Biochemist: The target is a plasmid stabilization protein from Verrucomicrobiaceae: MTVHVLRSAHEDILKAARFYEKQEKGLGERVIAFLETEVMKLGETAGIHPVHRGFYRAVVQGAFPYYLIYYTVDSKGVHVRAILDHRRNPSKIRRRLRDV

The starting design is an 85-residue minibinder: NNPHRELSANEFMVKNLVARIALYMGQVREIESPLRAEALRQLQEKKSQLEELLKAPEVTPEMLAEARRIFRAARRILRDFLAAA

Structure prediction before any mutation:
Amino acid sequence: MTVHVLRSAHEDILKAARFYEKQEKGLGERVIAFLETEVMKLGETAGIHPVHRGFYRAVVQGAFPYYLIYYTVDSKGVHVRAILDHRRNPSKIRRRLRDV
Amino acid sequence: NNPHRELSANEFMVKNLVARIALYMGQVREIESPLRAEALRQLQEKKSQLEELLKAPEVTPEMLAEARRIFRAARRILRDFLAAA
């Protein structure tokens, strides 16, 4: 399937990068590469994940196992709508999902 | 500027690599010898990867403009370090 990413979901990756770069130099570019790989995998795995609040939800595993990828599927492919740290306040996650 | 506007897969990968190069350039400026040669080699490798992505169809003028700014900054770092040797 073709993968599409909302601009706001890309901003989620950049926010993650800024957070990790402050922790240790070099982690920011690594988390971008990691999350890109996980997003692009959805082109092959889309639709297998459980649905949560109207979105498919992939739980990311591996080097940065803290992220949930929320996406939808239609005739044009996969649409990544948010990439959120699952350690965030649930009410903030719900608020974000209303807008995507 | 629309947060609901979509990036194609190619736009997504280009923007990510631009961001990674920008972060990496910040690291390279702070790396002390003898590790600097490896860091410069990695910077050149990332630059080459971006050049390959930009050969794909559907590359937009906006993507090219972003890439050119990053290439210019990366070339300047490489040139300054080679001149200092």

How does it sit?

Structural biologist: A short binder strand pairs with the target's strand around Val5. The binder's first helix then lies across the target's helices, with Phe12 in a largely hydrophobic patch, Asn16 hydrogen bonding to target His10 and Glu36, and Arg20 forming a salt bridge with target Glu29. All structures and outcomes here are computed, with no experimental confirmation.

Biochemist: That design is our reference, and every edit is to the binder. How do His4 to Ile, Arg20 to Trp and Leu23 to Asn together rate for affinity?

Structural biologist: Strongly negative, most likely, with no reliable pose predicted. The edits remove His4's hydrogen bond to the target's Asp99 backbone, Arg20's salt bridge, and the leucine lying against target Glu21, Gly28 and Glu29. Any of these could matter.

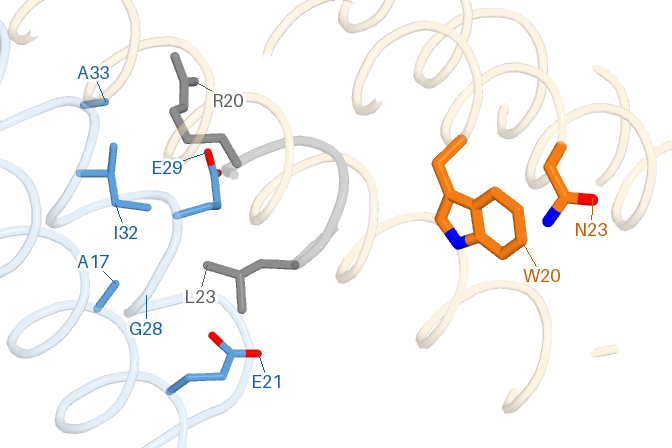
Arg20 to Trp and Leu23 to Asn, overlaid on the earlier pose near target Glu21, Glu29 and Ile32, with old side chains gray, new ones orange and target residues blue. In every panel, a dashed line is a polar contact in that particular model; the discussion ignores those that don't recur across predictions.

Biochemist: Is Phe12 to Val an upgrade or a downgrade?

Structural biologist: Neither; a predicted sideways move. Phenylalanine touches target Val5, His10, Ile13, Glu36, Val39 and Met40, while valine reaches only Val5 and Met40. A smaller hydrophobic group apparently suffices, perhaps helped by new contacts from binder Tyr24 and Gln27.

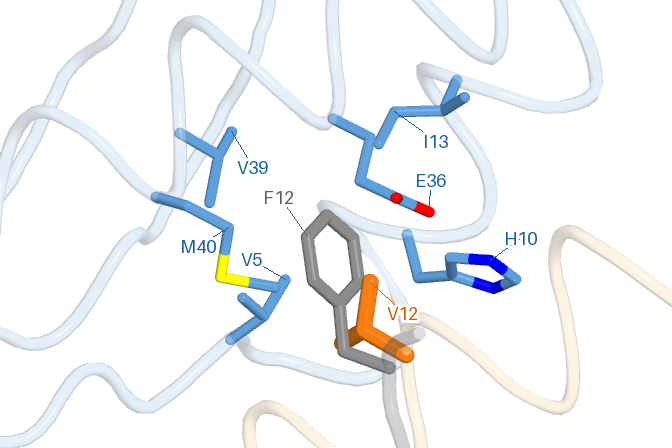
Phe12 to Val among target Val5, Ile13, Val39 and Met40.

Biochemist: Would swapping in Glu6 to Pro improve our hit?

Structural biologist: Yes, a predicted improvement, and it becomes the reference. This strand position loses target His4 and its hydrogen bond to His79, keeping only Leu6. Proline may stiffen the backbone usefully, and binder Tyr24 gains a hydrogen bond to target Glu29.

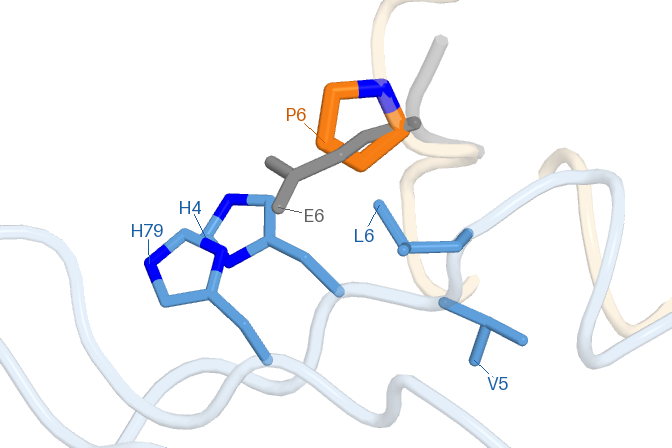
Glu6 to Pro beside target His4, Leu6 and His79.

Biochemist: How would you rate Lys15 to Arg?

Structural biologist: Negative, most likely. Both side chains rest against target His10, near the like charge of Arg7. Farther along the helix, binder Tyr24 loses target Glu29, but the local contacts don't explain the decline.

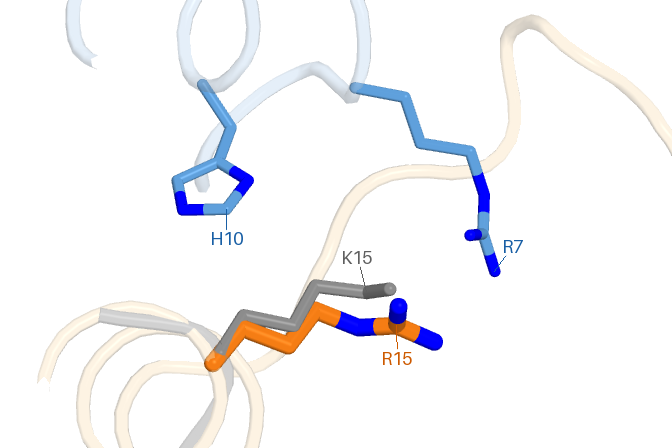
Lys15 to Arg near target Arg7 and His10.

Biochemist: Upgrade or downgrade for Phe12 to Leu, Asn16 to Gln and Glu62 to Asp?

Structural biologist: A large predicted downgrade, without a dependable pose. Each edit looks conservative, but together they reshape the hydrophobic contact, lengthen the amide bridging target His10 and Glu36, and shorten the third-helix acid that pairs with target Arg7 in the reference.

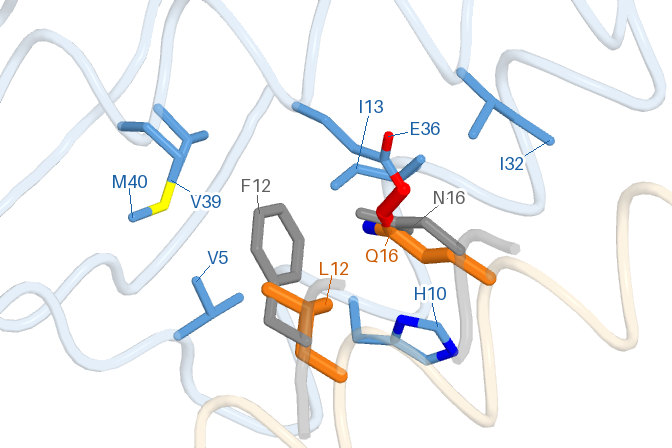
Phe12 to Leu and Asn16 to Gln near target His10, Glu36 and Met40.

Biochemist: Would Phe12 to Gln, Arg20 to Ile and Tyr24 to Met improve our hit?

Structural biologist: No, a major predicted setback; the binding pose becomes uncertain. A polar group replaces the ring at the hydrophobic patch, and both side chains bonding to target Glu29 disappear. Their shares can't be separated.

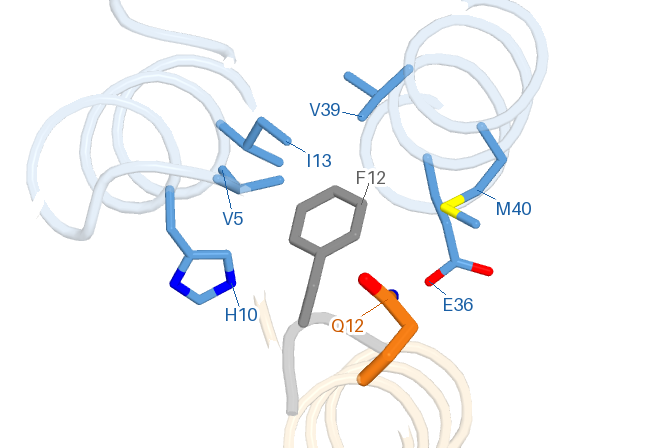
Phe12 to Gln, overlaid on the earlier pose near target Val5, Ile13 and Met40.

Biochemist: What is your rating for Leu7 to Ile, Ala19 to Tyr and Glu62 to Asp?

Structural biologist: Negative, most likely. Ile7 keeps the backbone pairing with target Val5, and Tyr19 settles against target Leu14, Ala17 and Ile32, where alanine made only glancing contact. But Asp62 loses the salt bridge to target Arg7, which may outweigh the added packing.

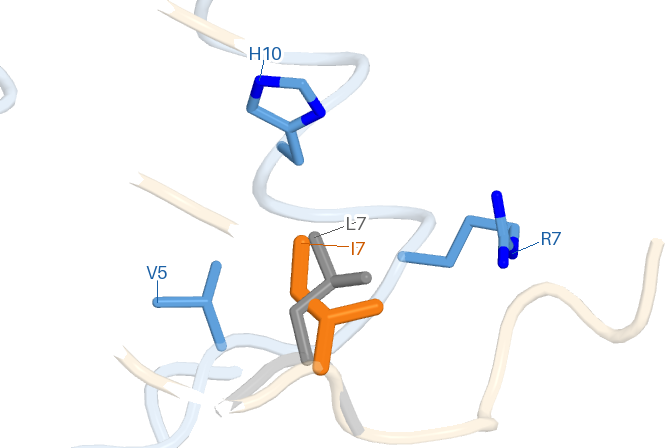
Leu7 to Ile beside target Val5, Arg7 and His10.

Biochemist: Is Phe12 to Asn an upgrade or a downgrade?

Structural biologist: A steep predicted downgrade, leaving no trustworthy pose. This edit stands alone, and valine was tolerated here, so polarity is a likelier culprit than size. Burying an amide against target Val5 and Met40 would cost it its hydrogen bonds to water.

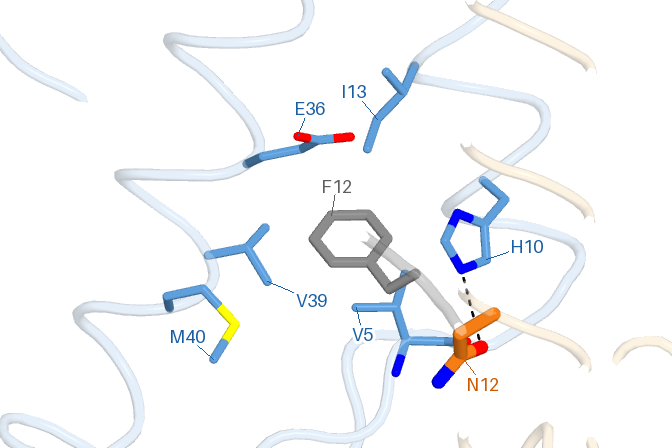
Phe12 to Asn among target Val5, Ile13, Val39 and Met40.

Biochemist: Would we gain by adopting Lys15 to Glu, Ala19 to Ser and Ser33 to Ala?

Structural biologist: No, a predicted setback. Glu15 still touches target His10 and removes the like charge near Arg7, but forms no salt bridge. Ser19 only grazes the target, and loop position 33 has no lasting contact. Binder Tyr24 again loses target Glu29, which might contribute.

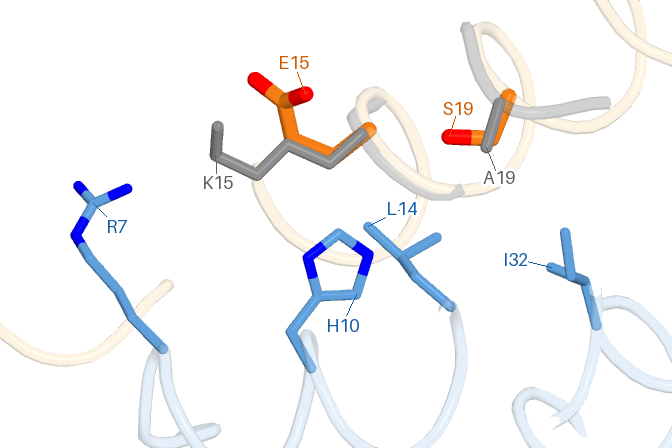
Lys15 to Glu and Ala19 to Ser near target Arg7, His10, Leu14 and Ile32.

Biochemist: How do Phe12 to Val, Lys15 to Tyr and Arg20 to Asp rate?

Structural biologist: Strongly negative, most likely, and the pose is unresolved. Asp20 would face target Glu29 with a like charge where a salt bridge stood. That is a plausible cause, though Tyr15 beside target His10, or Val12 in this company, could contribute.

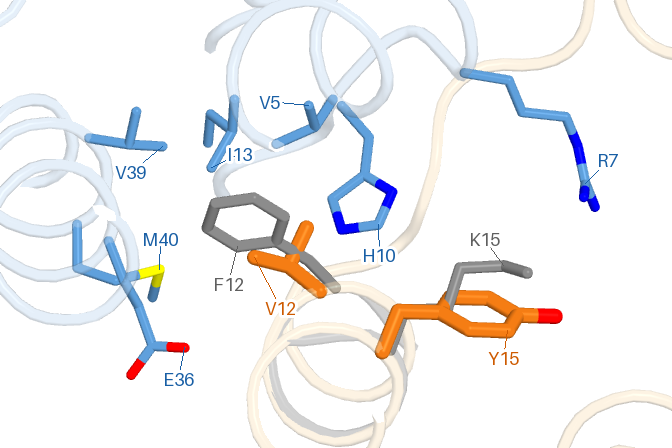
Phe12 to Val and Lys15 to Tyr, overlaid on the earlier pose near target Arg7, His10 and Met40.

Biochemist: Upgrade or downgrade for Leu7 to Met, Asn16 to Lys and Glu30 to Gly?

Structural biologist: A large predicted downgrade, with no convincing placement. Lysine can't reproduce Asn16's compact bridge between target His10 and Glu36, glycine gives up the salt bridge to target Lys25, and methionine alters the paired strand. No single edit can be blamed.

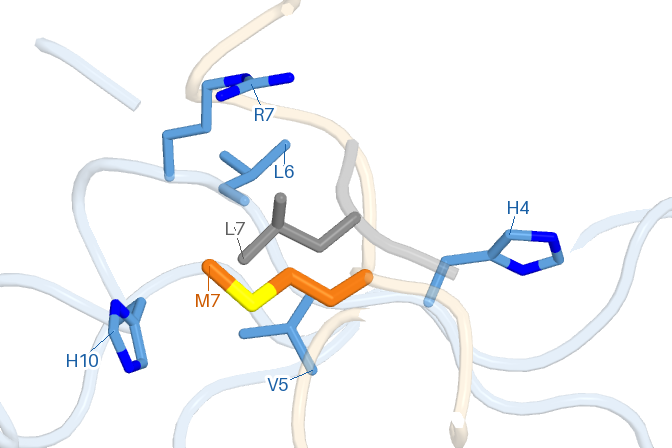
Leu7 to Met, overlaid on the earlier pose beside target Val5, Arg7 and His10.

Biochemist: Would Pro6 to Glu, Lys15 to Arg and Ile21 to Thr improve our hit?

Structural biologist: Yes, a predicted improvement, and all three edits enter the reference. Glu6 recovers target His4 and the hydrogen bond to His79, while binder Arg5 regains backbone pairing with target Arg7. Arg15 keeps lysine's contacts, and position 21 has no steady contact before or after.

Biochemist: Yet proline beat glutamate earlier, and Arg15 alone lost ground.

Structural biologist: So the effects may depend on one another, or Thr21 may act indirectly. The contacts don't settle it, and the credit belongs to the combination.

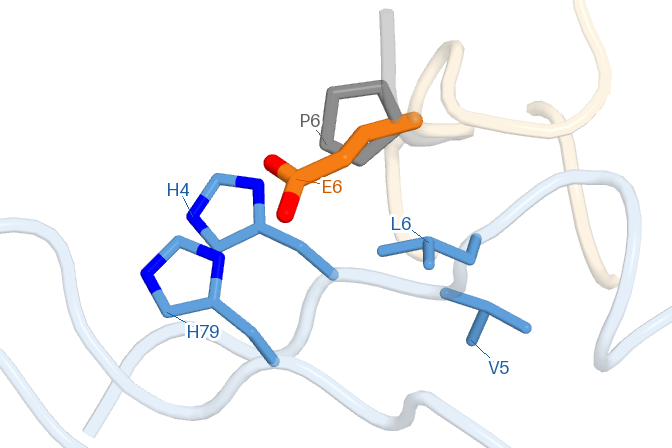
Pro6 to Glu beside target His4, Leu6 and His79.

Biochemist: How does Ile31 to Gln rate?

Structural biologist: Null, most likely, so Ile31 stays. Either side chain merely brushes target Lys25 from a loop, which probably leaves its polarity unimportant.

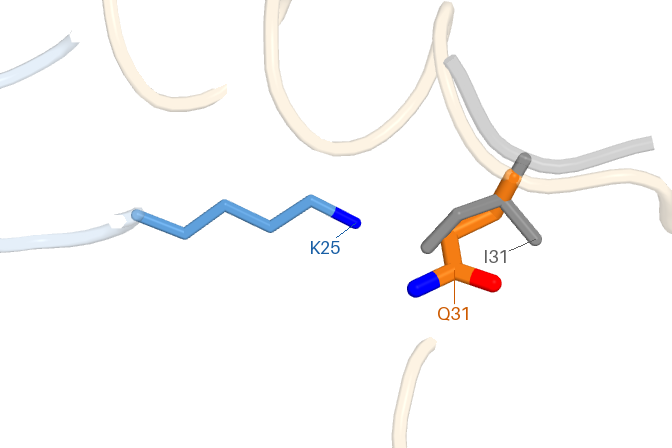
Ile31 to Gln near target Lys25.

Biochemist: Is Leu23 to Phe an upgrade or a downgrade?

Structural biologist: Neither; the prediction moves sideways. The ring keeps target Glu21 and Gly28 and adds Ala17, Arg18 and Ile32, but leaves Glu29. Binder Tyr24 loses its hydrogen bond and Gln27 its contact with target Lys25, so gains and losses may cancel.

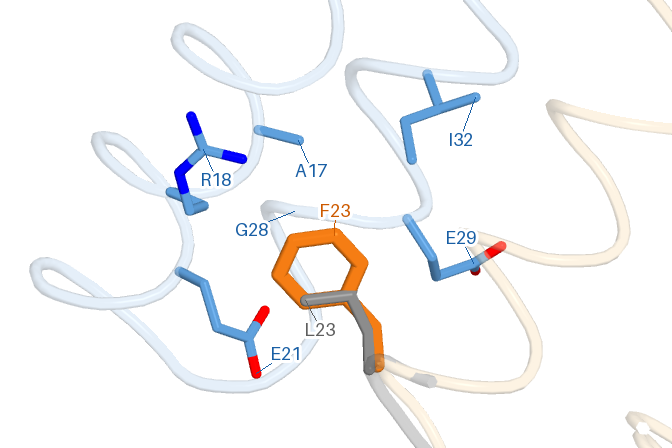
Leu23 to Phe among target Ala17, Arg18, Glu21, Gly28 and Ile32.

Biochemist: Would we do better with Asn1 to Asp, Ala9 to Asp and Arg20 to Asn?

Structural biologist: No, a severe predicted setback, with no credible pose. Asn1 had no stable contact, but Ala9 pairs its backbone with target Val3 and nestles against Met40, an awkward place for a charge. The salt bridge to target Glu29 also goes. Either could be responsible.

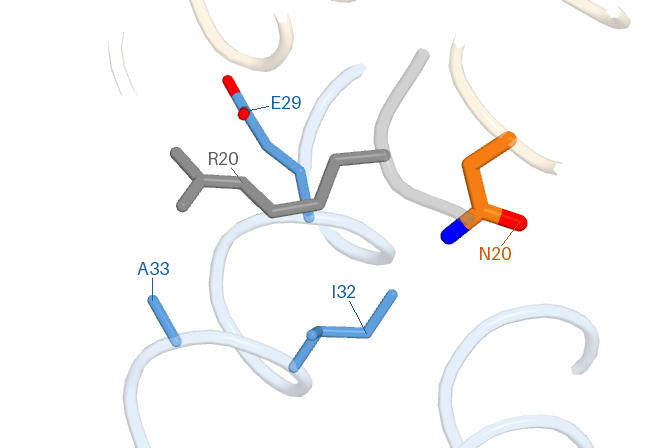
Arg20 to Asn, overlaid on the earlier pose near target Glu29, Ile32 and Ala33.

Biochemist: And your rating for Tyr24 to Trp?

Structural biologist: Null, most likely. Tryptophan still lies against target Glu29 but lacks tyrosine's hydrogen bond to it, suggesting that bond is dispensable when an aromatic ring remains.

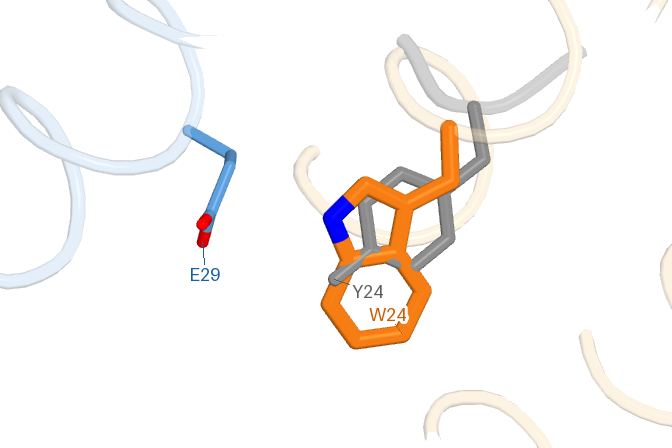
Tyr24 to Trp against target Glu29.

Biochemist: Is Gln27 to Arg an upgrade or a downgrade?

Structural biologist: Neither; a predicted sideways move. Both side chains lean on target Lys25, and binder Glu30 gains a salt bridge to that lysine without evident benefit. This edge seems permissive.

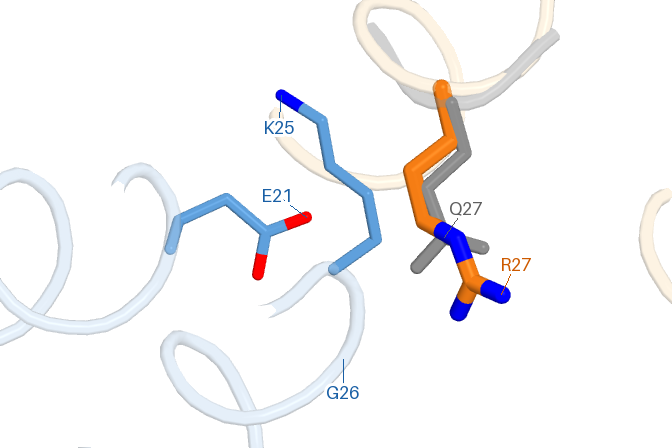
Gln27 to Arg near target Glu21, Lys25 and Gly26.

Biochemist: Which design comes out best overall?

Structural biologist: The reference from round twelve: NNPHRELSANEFMVRNLVARTALYMGQVREIESPLRAEALRQLQEKKSQLEELLKAPEVTPEMLAEARRIFRAARRILRDFLAAA

It differs from the start only by Lys15 to Arg and Ile21 to Thr, yet is predicted to bind far better, with a confidently modelled interface. Its contacts resemble the starting ones and don't readily explain so large a gain.

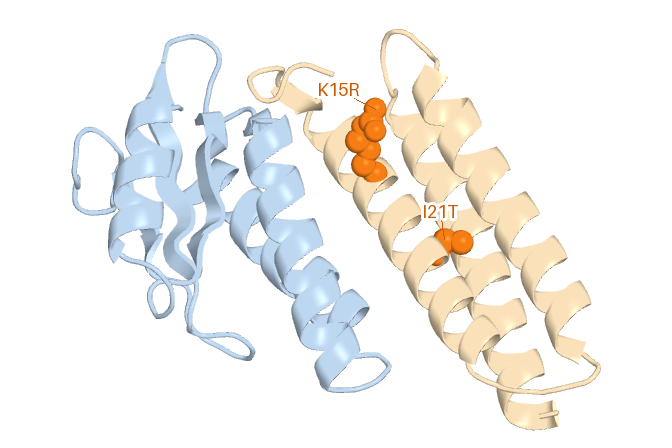
The final complex, with the target pale blue, the binder pale orange and side chains differing from the start as orange spheres.

Biochemist: So what does this target want from a binder?

Structural biologist: The predictions favor backbone pairing from binder positions 5, 7 and 9 to target Arg7, Val5 and Val3, and a hydrophobic side chain at 12 against target Val5 and Met40. They also favor keeping small Ala9, Asn16 between target His10 and Glu36, and positive Arg20 opposite target Glu29, although those were only changed alongside other edits. Glu6, Arg15 and Thr21 are favored as a set.

Positions 23 and 24 accept bulky hydrophobic or aromatic groups, and 27 and 31 tolerate the polar replacements tried, all without predicted gain. Avoid a polar residue at 12, be wary of disturbing several central contacts together, and don't assume that more contact means tighter predicted binding.